A minibinder against a PEP-CTERM sorting domain-containing protein

The target is a PEP-CTERM sorting domain-containing protein, a bacterial protein whose family is named for a short sorting signal near the C-terminus. The sequence used here may be one domain of it.

Target sequence: MQKRAPCILATLVAGLTAFAGPASASPELVVNGGFESATFDGWTPTGESDFNGVECPGPGASVYSGNCSAFFGPVFATGGIQQTIDVGRAGVPWMLSFAFKPDGGIPSSFTASFGGQTLLSLLNAAPDGYTLYRFGGLTNAASMTLSFDFLDQAGVLLLDNVSLQVPEPATIGLLGAGLAGLLIARRRKSA

The site is mostly loop, with short contributions from strands. Its greasy part comes from Phe51, Phe71, Val75, Phe76 and Val156, and its acidic part from Glu48, Asp50 and Glu55. The stretch from Asp152 to Gly155, together with Gly73, also offers exposed backbone for hydrogen bonding.

The binder is a 65-residue minibinder.

Starting binder sequence: GLYPLEFKGKSVDVKFAELVKYVKVAVIANGFKRSDVKEVIEKVERWLREELGVDKPIEFTVFLR

In the starting model, binder Lys15 lies among target Phe51, Gly73, Val75 and residues 153 to 155, and its side chain hydrogen-bonds to the backbone of Gly73, Asp152 and Gly155. Binder Lys24 reaches the backbone of Asp50 and lies against Phe51 and Phe71. Binder Val20 and Lys21 pair through their own backbone with Glu55, while Ile28, Phe63 and Arg65 cover Phe76. All of these structures, and every outcome below, are computed at the binding interface; none is measured.

The first candidate carries p.Phe63Tyr, on the binder's fourth strand. After this substitution, the binder is predicted to hold on to the target more tightly than the starting design does. Phe63 rests on target Phe76; Tyr63 keeps that contact and adds a hydrogen bond to Asp50. A likely reason is that the ring stays while its new hydroxyl finds a polar partner. Thr61 loses its contact with Asp50. The candidate becomes the running best.

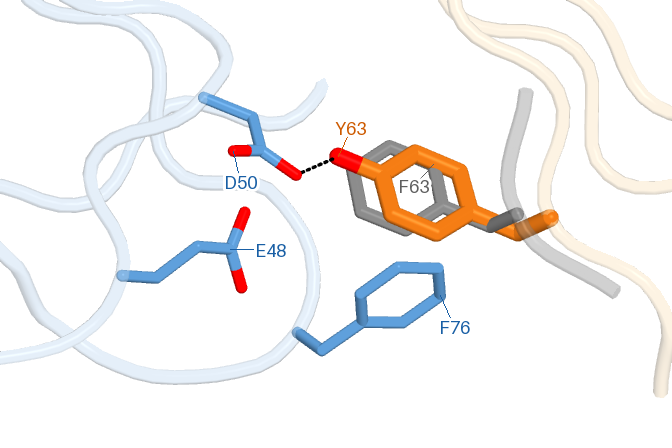
Close-up of p.Phe63Tyr, with the old side chain in gray, the new one in orange and target residues Glu48, Asp50 and Phe76 in blue. Dashes in these pictures mark polar contacts in a single prediction; a bond that most other predictions lack is treated as absent in the text.

Next comes p.Lys24Arg, on the third strand. The predicted effect of this substitution on binding is negative. Arg24 keeps everything Lys24 has: the hydrogen bond to the backbone of Asp50 and the contacts with Phe51 and Phe71. Elsewhere, Leu2 gains Gln153 and Tyr22 gains Glu55, but Tyr63 loses its hydrogen bond to Asp50. That loss may contribute, perhaps because the bulkier arginine crowds the same spot. The running best stays as it is.

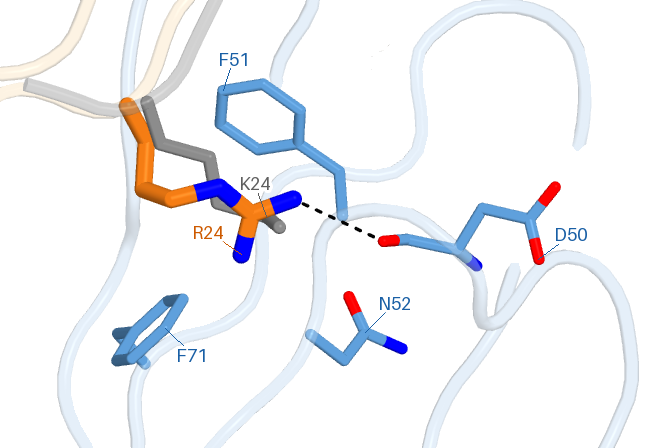
Close-up of p.Lys24Arg with target residues Asp50, Phe51, Asn52 and Phe71.

The following candidate tests p.Lys15Gln, on the second strand. It is worth a look, because it is predicted to impair binding to the target severely. Lys15 has the richest set of contacts in the binder, including three target backbone groups. With Gln15 the model gives no placement that can be trusted, so its new contacts can't be read. Glutamine is shorter and uncharged, which plausibly leaves it unable to replace lysine here. The substitution is dropped.

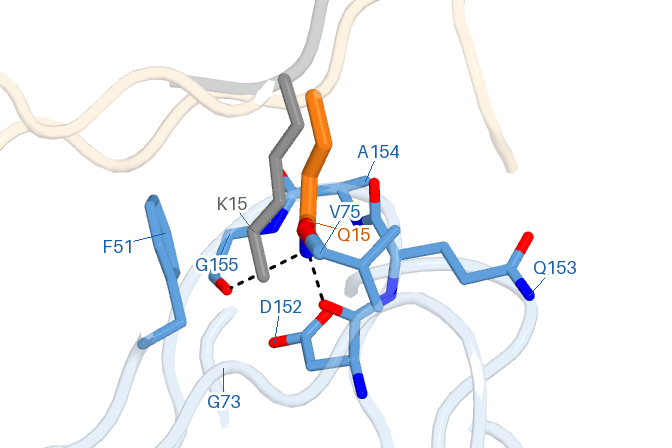
Close-up of p.Lys15Gln with target residues Phe51, Gly73, Val75, Asp152, Gln153, Ala154 and Gly155.

In the loop after that strand, p.Leu19Met is tried. The expected effect on binding is neutral. Leu19 sits against target Phe71; Met19 does the same and also touches Glu55. Both side chains are greasy and similar in size, which probably explains why little changes. The running best keeps Leu19.

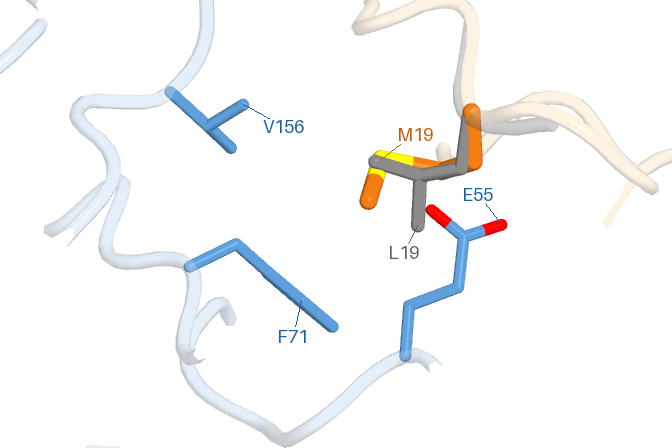
Close-up of p.Leu19Met with target residues Glu55, Phe71 and Val156.

The same p.Leu19Met now comes together with p.Ala26Asn, on the third strand. After this pair of substitutions, the binder is predicted to hold on to the target more loosely than the running best does. Ala26 is a small residue against Phe51. Neither new side chain has a reliable modelled position. Since p.Leu19Met alone is neutral, suspicion falls on the polar asparagine facing an aromatic ring, though the two changes may also act jointly. Neither is kept.

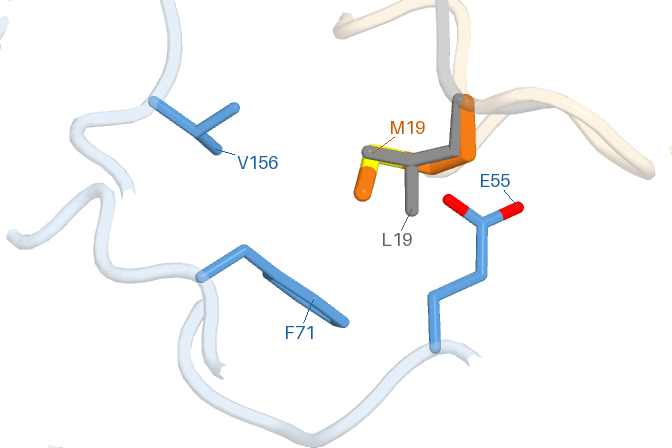
Close-up of p.Leu19Met, from the candidate that also carries p.Ala26Asn, with target residues Glu55, Phe71 and Val156.

Another pair on the third strand follows: p.Val25Ala and p.Ala26Leu. Their combined effect on binding is predicted to be strongly negative. Val25 only grazes Phe51, while Ala26 rests on it. The model places neither replacement with confidence. One change removes bulk and the other adds it where a small residue sits, so either could be at fault, and this candidate can't separate them. The running best is unchanged.

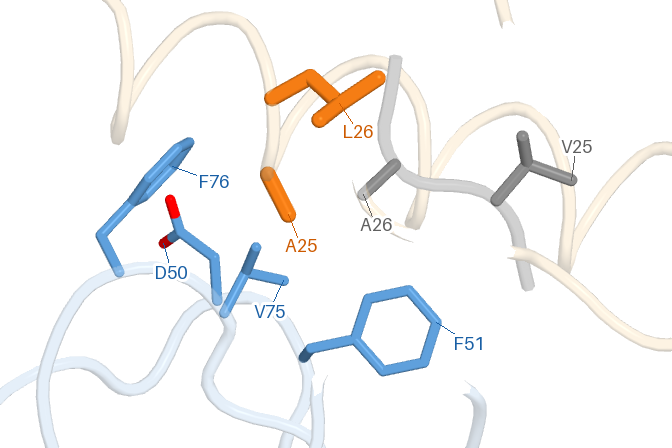
Close-up of p.Val25Ala and p.Ala26Leu, laid onto the earlier design's pose, with target residues Asp50, Phe51, Val75 and Phe76.

Attention moves to p.Ala17Pro, in the loop after the second strand. This substitution is worth a look, because it is predicted to improve binding to the target by a large margin. Pro17 touches the same residues as Ala17: Phe51, Gly155 and Val156. Leu2 gains Gln153, and Tyr63 loses its hydrogen bond to Asp50. The contacts hardly account for so large a gain; proline's rigidity may help hold the loop in its bound shape. The candidate becomes the running best.

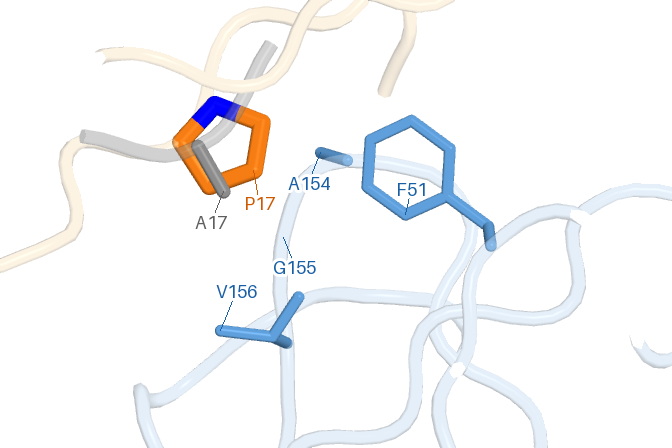
Close-up of p.Ala17Pro with target residues Phe51, Ala154, Gly155 and Val156.

On this new background, p.Lys21Arg and p.Lys24Arg go in together. Their combined effect on binding is predicted to be favorable. Residue 21 looks the same either way, its backbone bonded to Glu55 and its side chain near Pro57. Arg24 keeps Phe51 and Phe71 and regains a hydrogen bond to the backbone of Asp50, which Lys24 lacks in this background. That bond may help, but the pair isn't separated, and p.Lys24Arg alone is unfavorable in the earlier background. Both substitutions are carried forward.

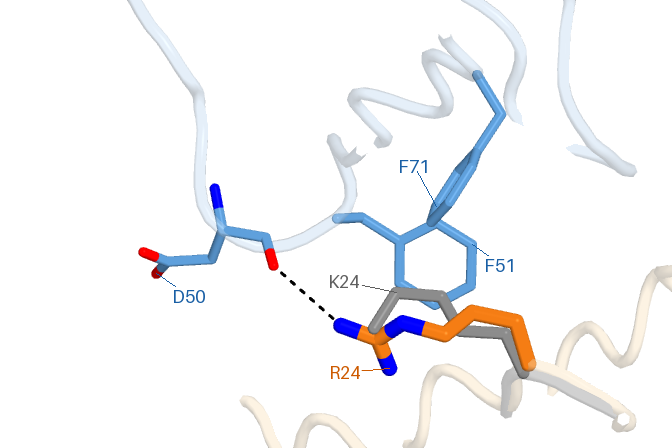
Close-up of p.Lys24Arg, from the candidate that also carries p.Lys21Arg, with target residues Asp50, Phe51 and Phe71.

Position 24 is then changed again, with p.Arg24Ser. After this substitution, the binder is expected to hold on to the target far more loosely than the running best does. Ser24 still touches Phe51 but loses both Phe71 and the hydrogen bond to the backbone of Asp50. The simplest explanation is length: serine is too short to cover what arginine covers. Arg24 stays.

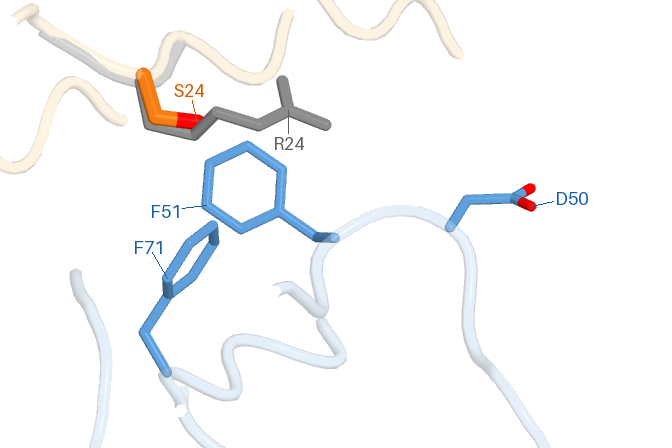
Close-up of p.Arg24Ser with target residues Asp50, Phe51 and Phe71.

Now p.Val25Ala is tried by itself. Its predicted effect on binding is strongly negative. Val25 has only a marginal contact with Phe51, and Ala25 has no dependable position in the model. The interface contacts therefore don't explain the size of the drop. Valine may matter more for the binder's own packing, which a smaller alanine would weaken. Val25 is retained.

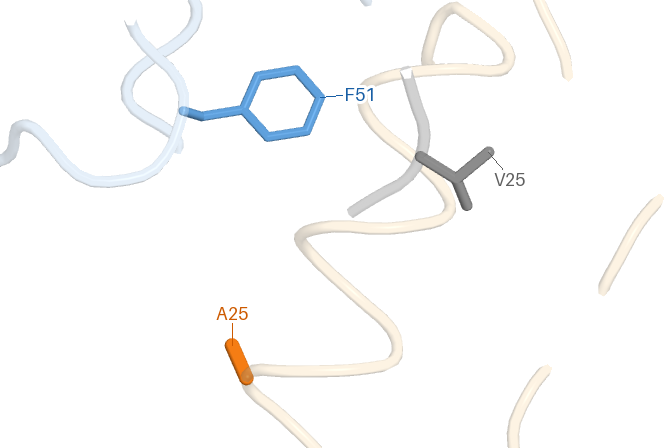
Close-up of p.Val25Ala, laid onto the earlier design's pose, with target residue Phe51.

The next candidate combines p.Leu2Lys, near the N-terminus, with p.Ile28Leu, on the third strand. The pair is worth a look, because it is predicted to impair binding to the target badly. Leu2 lies against Val75 and Gln153, and Ile28 against Phe76. Neither replacement is modelled reliably. Lysine puts a charge where a greasy side chain touches valine, and leucine changes the shape facing Phe76; which matters more is unresolved. Both are dropped.

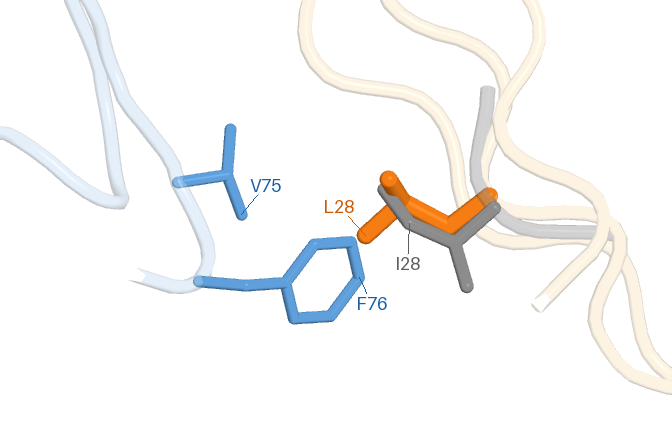
Close-up of p.Ile28Leu, from the candidate that also carries p.Leu2Lys, with target residues Val75 and Phe76.

Lys15 is revisited with p.Lys15Arg, which keeps the positive charge. The effect on binding is predicted to be highly detrimental. In the running best, Lys15 contacts Phe51, Gln153, Ala154 and Gly155 and bonds to the backbone of Gly73, Asp152 and Gly155. The model finds no convincing position for Arg15. Charge alone evidently doesn't satisfy the predictions here; arginine's bulkier end may not fit where lysine's does. Lys15 remains.

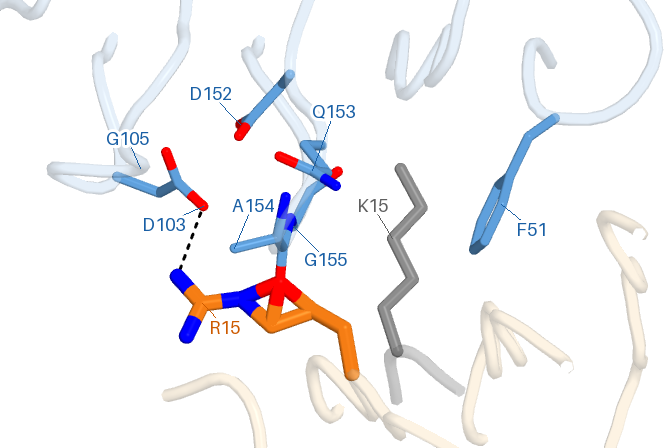
Close-up of p.Lys15Arg with target residues Phe51, Asp103, Gly105, Asp152, Gln153, Ala154 and Gly155.

Then p.Ile28Tyr puts an aromatic ring opposite Phe76. After this substitution, the binder is predicted to hold on to the target much more loosely than the running best does. Ile28 already covers Phe76, and Tyr28 can't be placed with confidence. The larger side chain probably lacks room, although no clash can be read from an uncertain model. Ile28 stays.

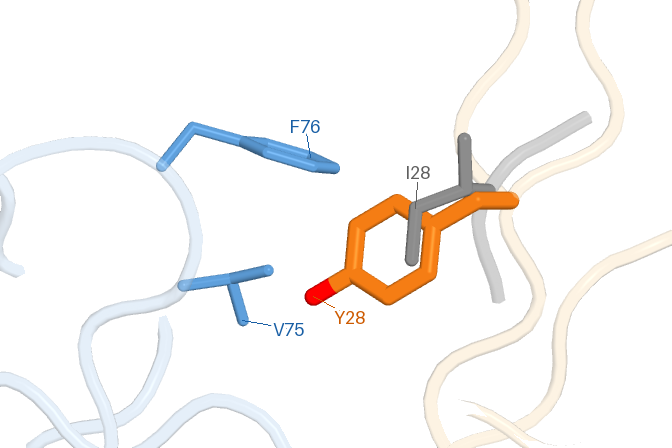
Close-up of p.Ile28Tyr with target residues Val75 and Phe76.

Two neighbors in the loop change together: p.Arg21Gln and p.Tyr22Phe. Their combined effect on binding is predicted to be positive. Gln21 keeps the backbone hydrogen bond to Glu55 and the contact with Pro57, and now touches Glu55 as well. Phe22 keeps Glu55 and adds Phe71, a plausible gain for a purely greasy ring. Elsewhere, Leu19 gains Val156, Arg24 gains the backbone of Phe51, and Tyr63 gains a hydrogen bond to Glu48. Gly1 loses its backbone bond with Ile106, and Thr61 loses Phe51. The shares of the two substitutions can't be told apart. Both are kept in the new running best.

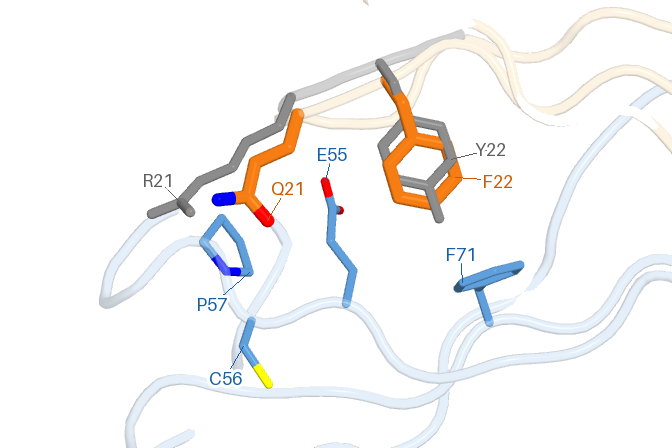
Close-up of p.Arg21Gln and p.Tyr22Phe with target residues Glu55, Cys56, Pro57 and Phe71.

Position 24 returns with p.Arg24Leu. It is worth a look, because it is predicted to impair binding to the target severely. Arg24 hydrogen-bonds to the backbone of Asp50 and Phe51 while lying against Phe51 and Phe71. Leu24 has no trustworthy position. Leucine is greasy enough for the phenylalanines but can't form the side-chain hydrogen bonds, which likely accounts for much of the loss. Arg24 is retained.

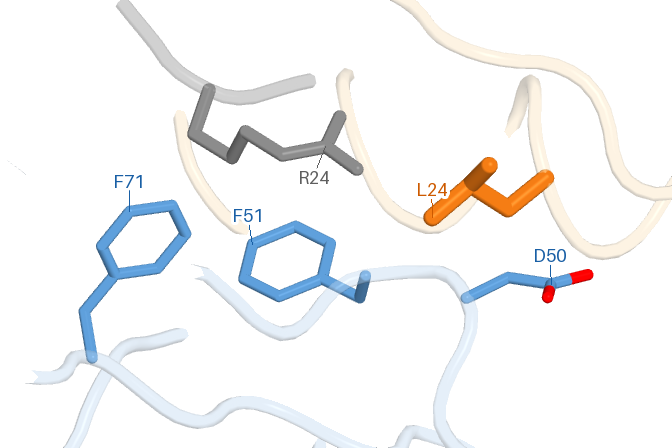
Close-up of p.Arg24Leu, laid onto the earlier design's pose, with target residues Asp50, Phe51 and Phe71.

The last candidate joins p.Gly1Ile, at the N-terminus, with p.Lys15His. The effect on binding is predicted to be very detrimental. Gly1 only brushes Gln153 and Ala154, whereas Lys15 holds its full set of contacts and backbone hydrogen bonds. Neither new side chain is placed reliably. Histidine is shorter than lysine and may fall short of those backbone groups, but the added bulk at position 1 could also contribute. The running best stands.

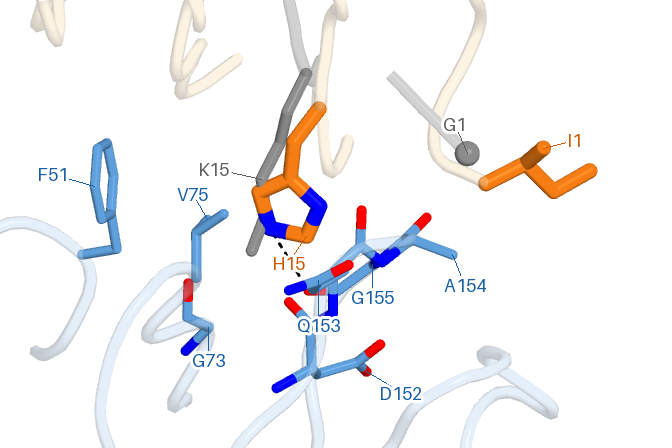
Close-up of p.Lys15His and p.Gly1Ile with target residues Phe51, Gly73, Val75, Asp152, Gln153, Ala154 and Gly155.

The overall best is therefore the candidate that brought in Gln21 and Phe22. Relative to the start it carries p.Phe63Tyr, p.Ala17Pro, p.Lys21Gln, p.Tyr22Phe and p.Lys24Arg, and it is predicted to bind far better.

Final binder sequence: GLYPLEFKGKSVDVKFPELVQFVRVAVIANGFKRSDVKEVIEKVERWLREELGVDKPIEFTVYLR

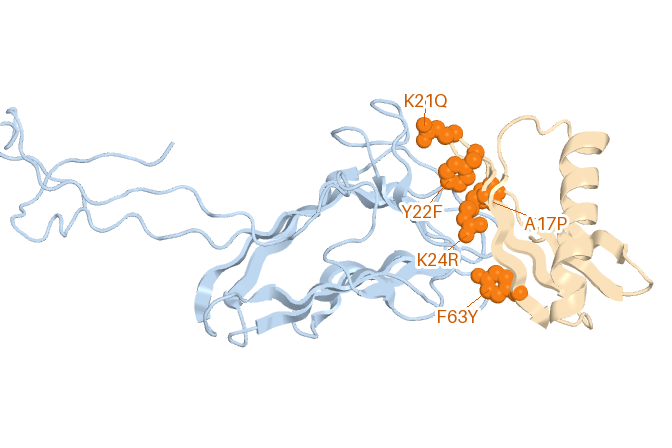
The whole final complex, with the target in pale blue, the binder in pale orange and the side chains that differ from the start as orange spheres.

What this target wants, as far as the predictions go, is a few well-matched side chains around Phe51, Phe71 and Phe76. Position 15 carries the most contacts, and the predictions favor lysine: glutamine and arginine each fare far worse alone, as does histidine alongside a change at Gly1. Position 24 favors a long side chain that can both lie on Phe51 and Phe71 and hydrogen-bond to the nearby backbone. Serine and leucine do badly there, while the choice between lysine and arginine seems to depend on the rest of the binder.

Position 63 favors tyrosine, an aromatic ring with a hydroxyl, over phenylalanine. Position 17 favors proline, for reasons the contacts only partly show. Position 19 accepts leucine or methionine. Glutamine at 21 and phenylalanine at 22 are favored as a pair, with their separate merits unknown.

The third strand calls for caution. The predictions favor keeping Val25 despite its slight contact, and keeping Ile28 against Phe76, where tyrosine fares far worse and leucine does so only in a pair. A small residue at 26 looks sensible, and a greasy one at 2, but the evidence for both comes from combined substitutions. The broad lesson is to avoid swapping an anchoring side chain on charge or greasiness alone, since size, shape and hydrogen bonding appear to matter together.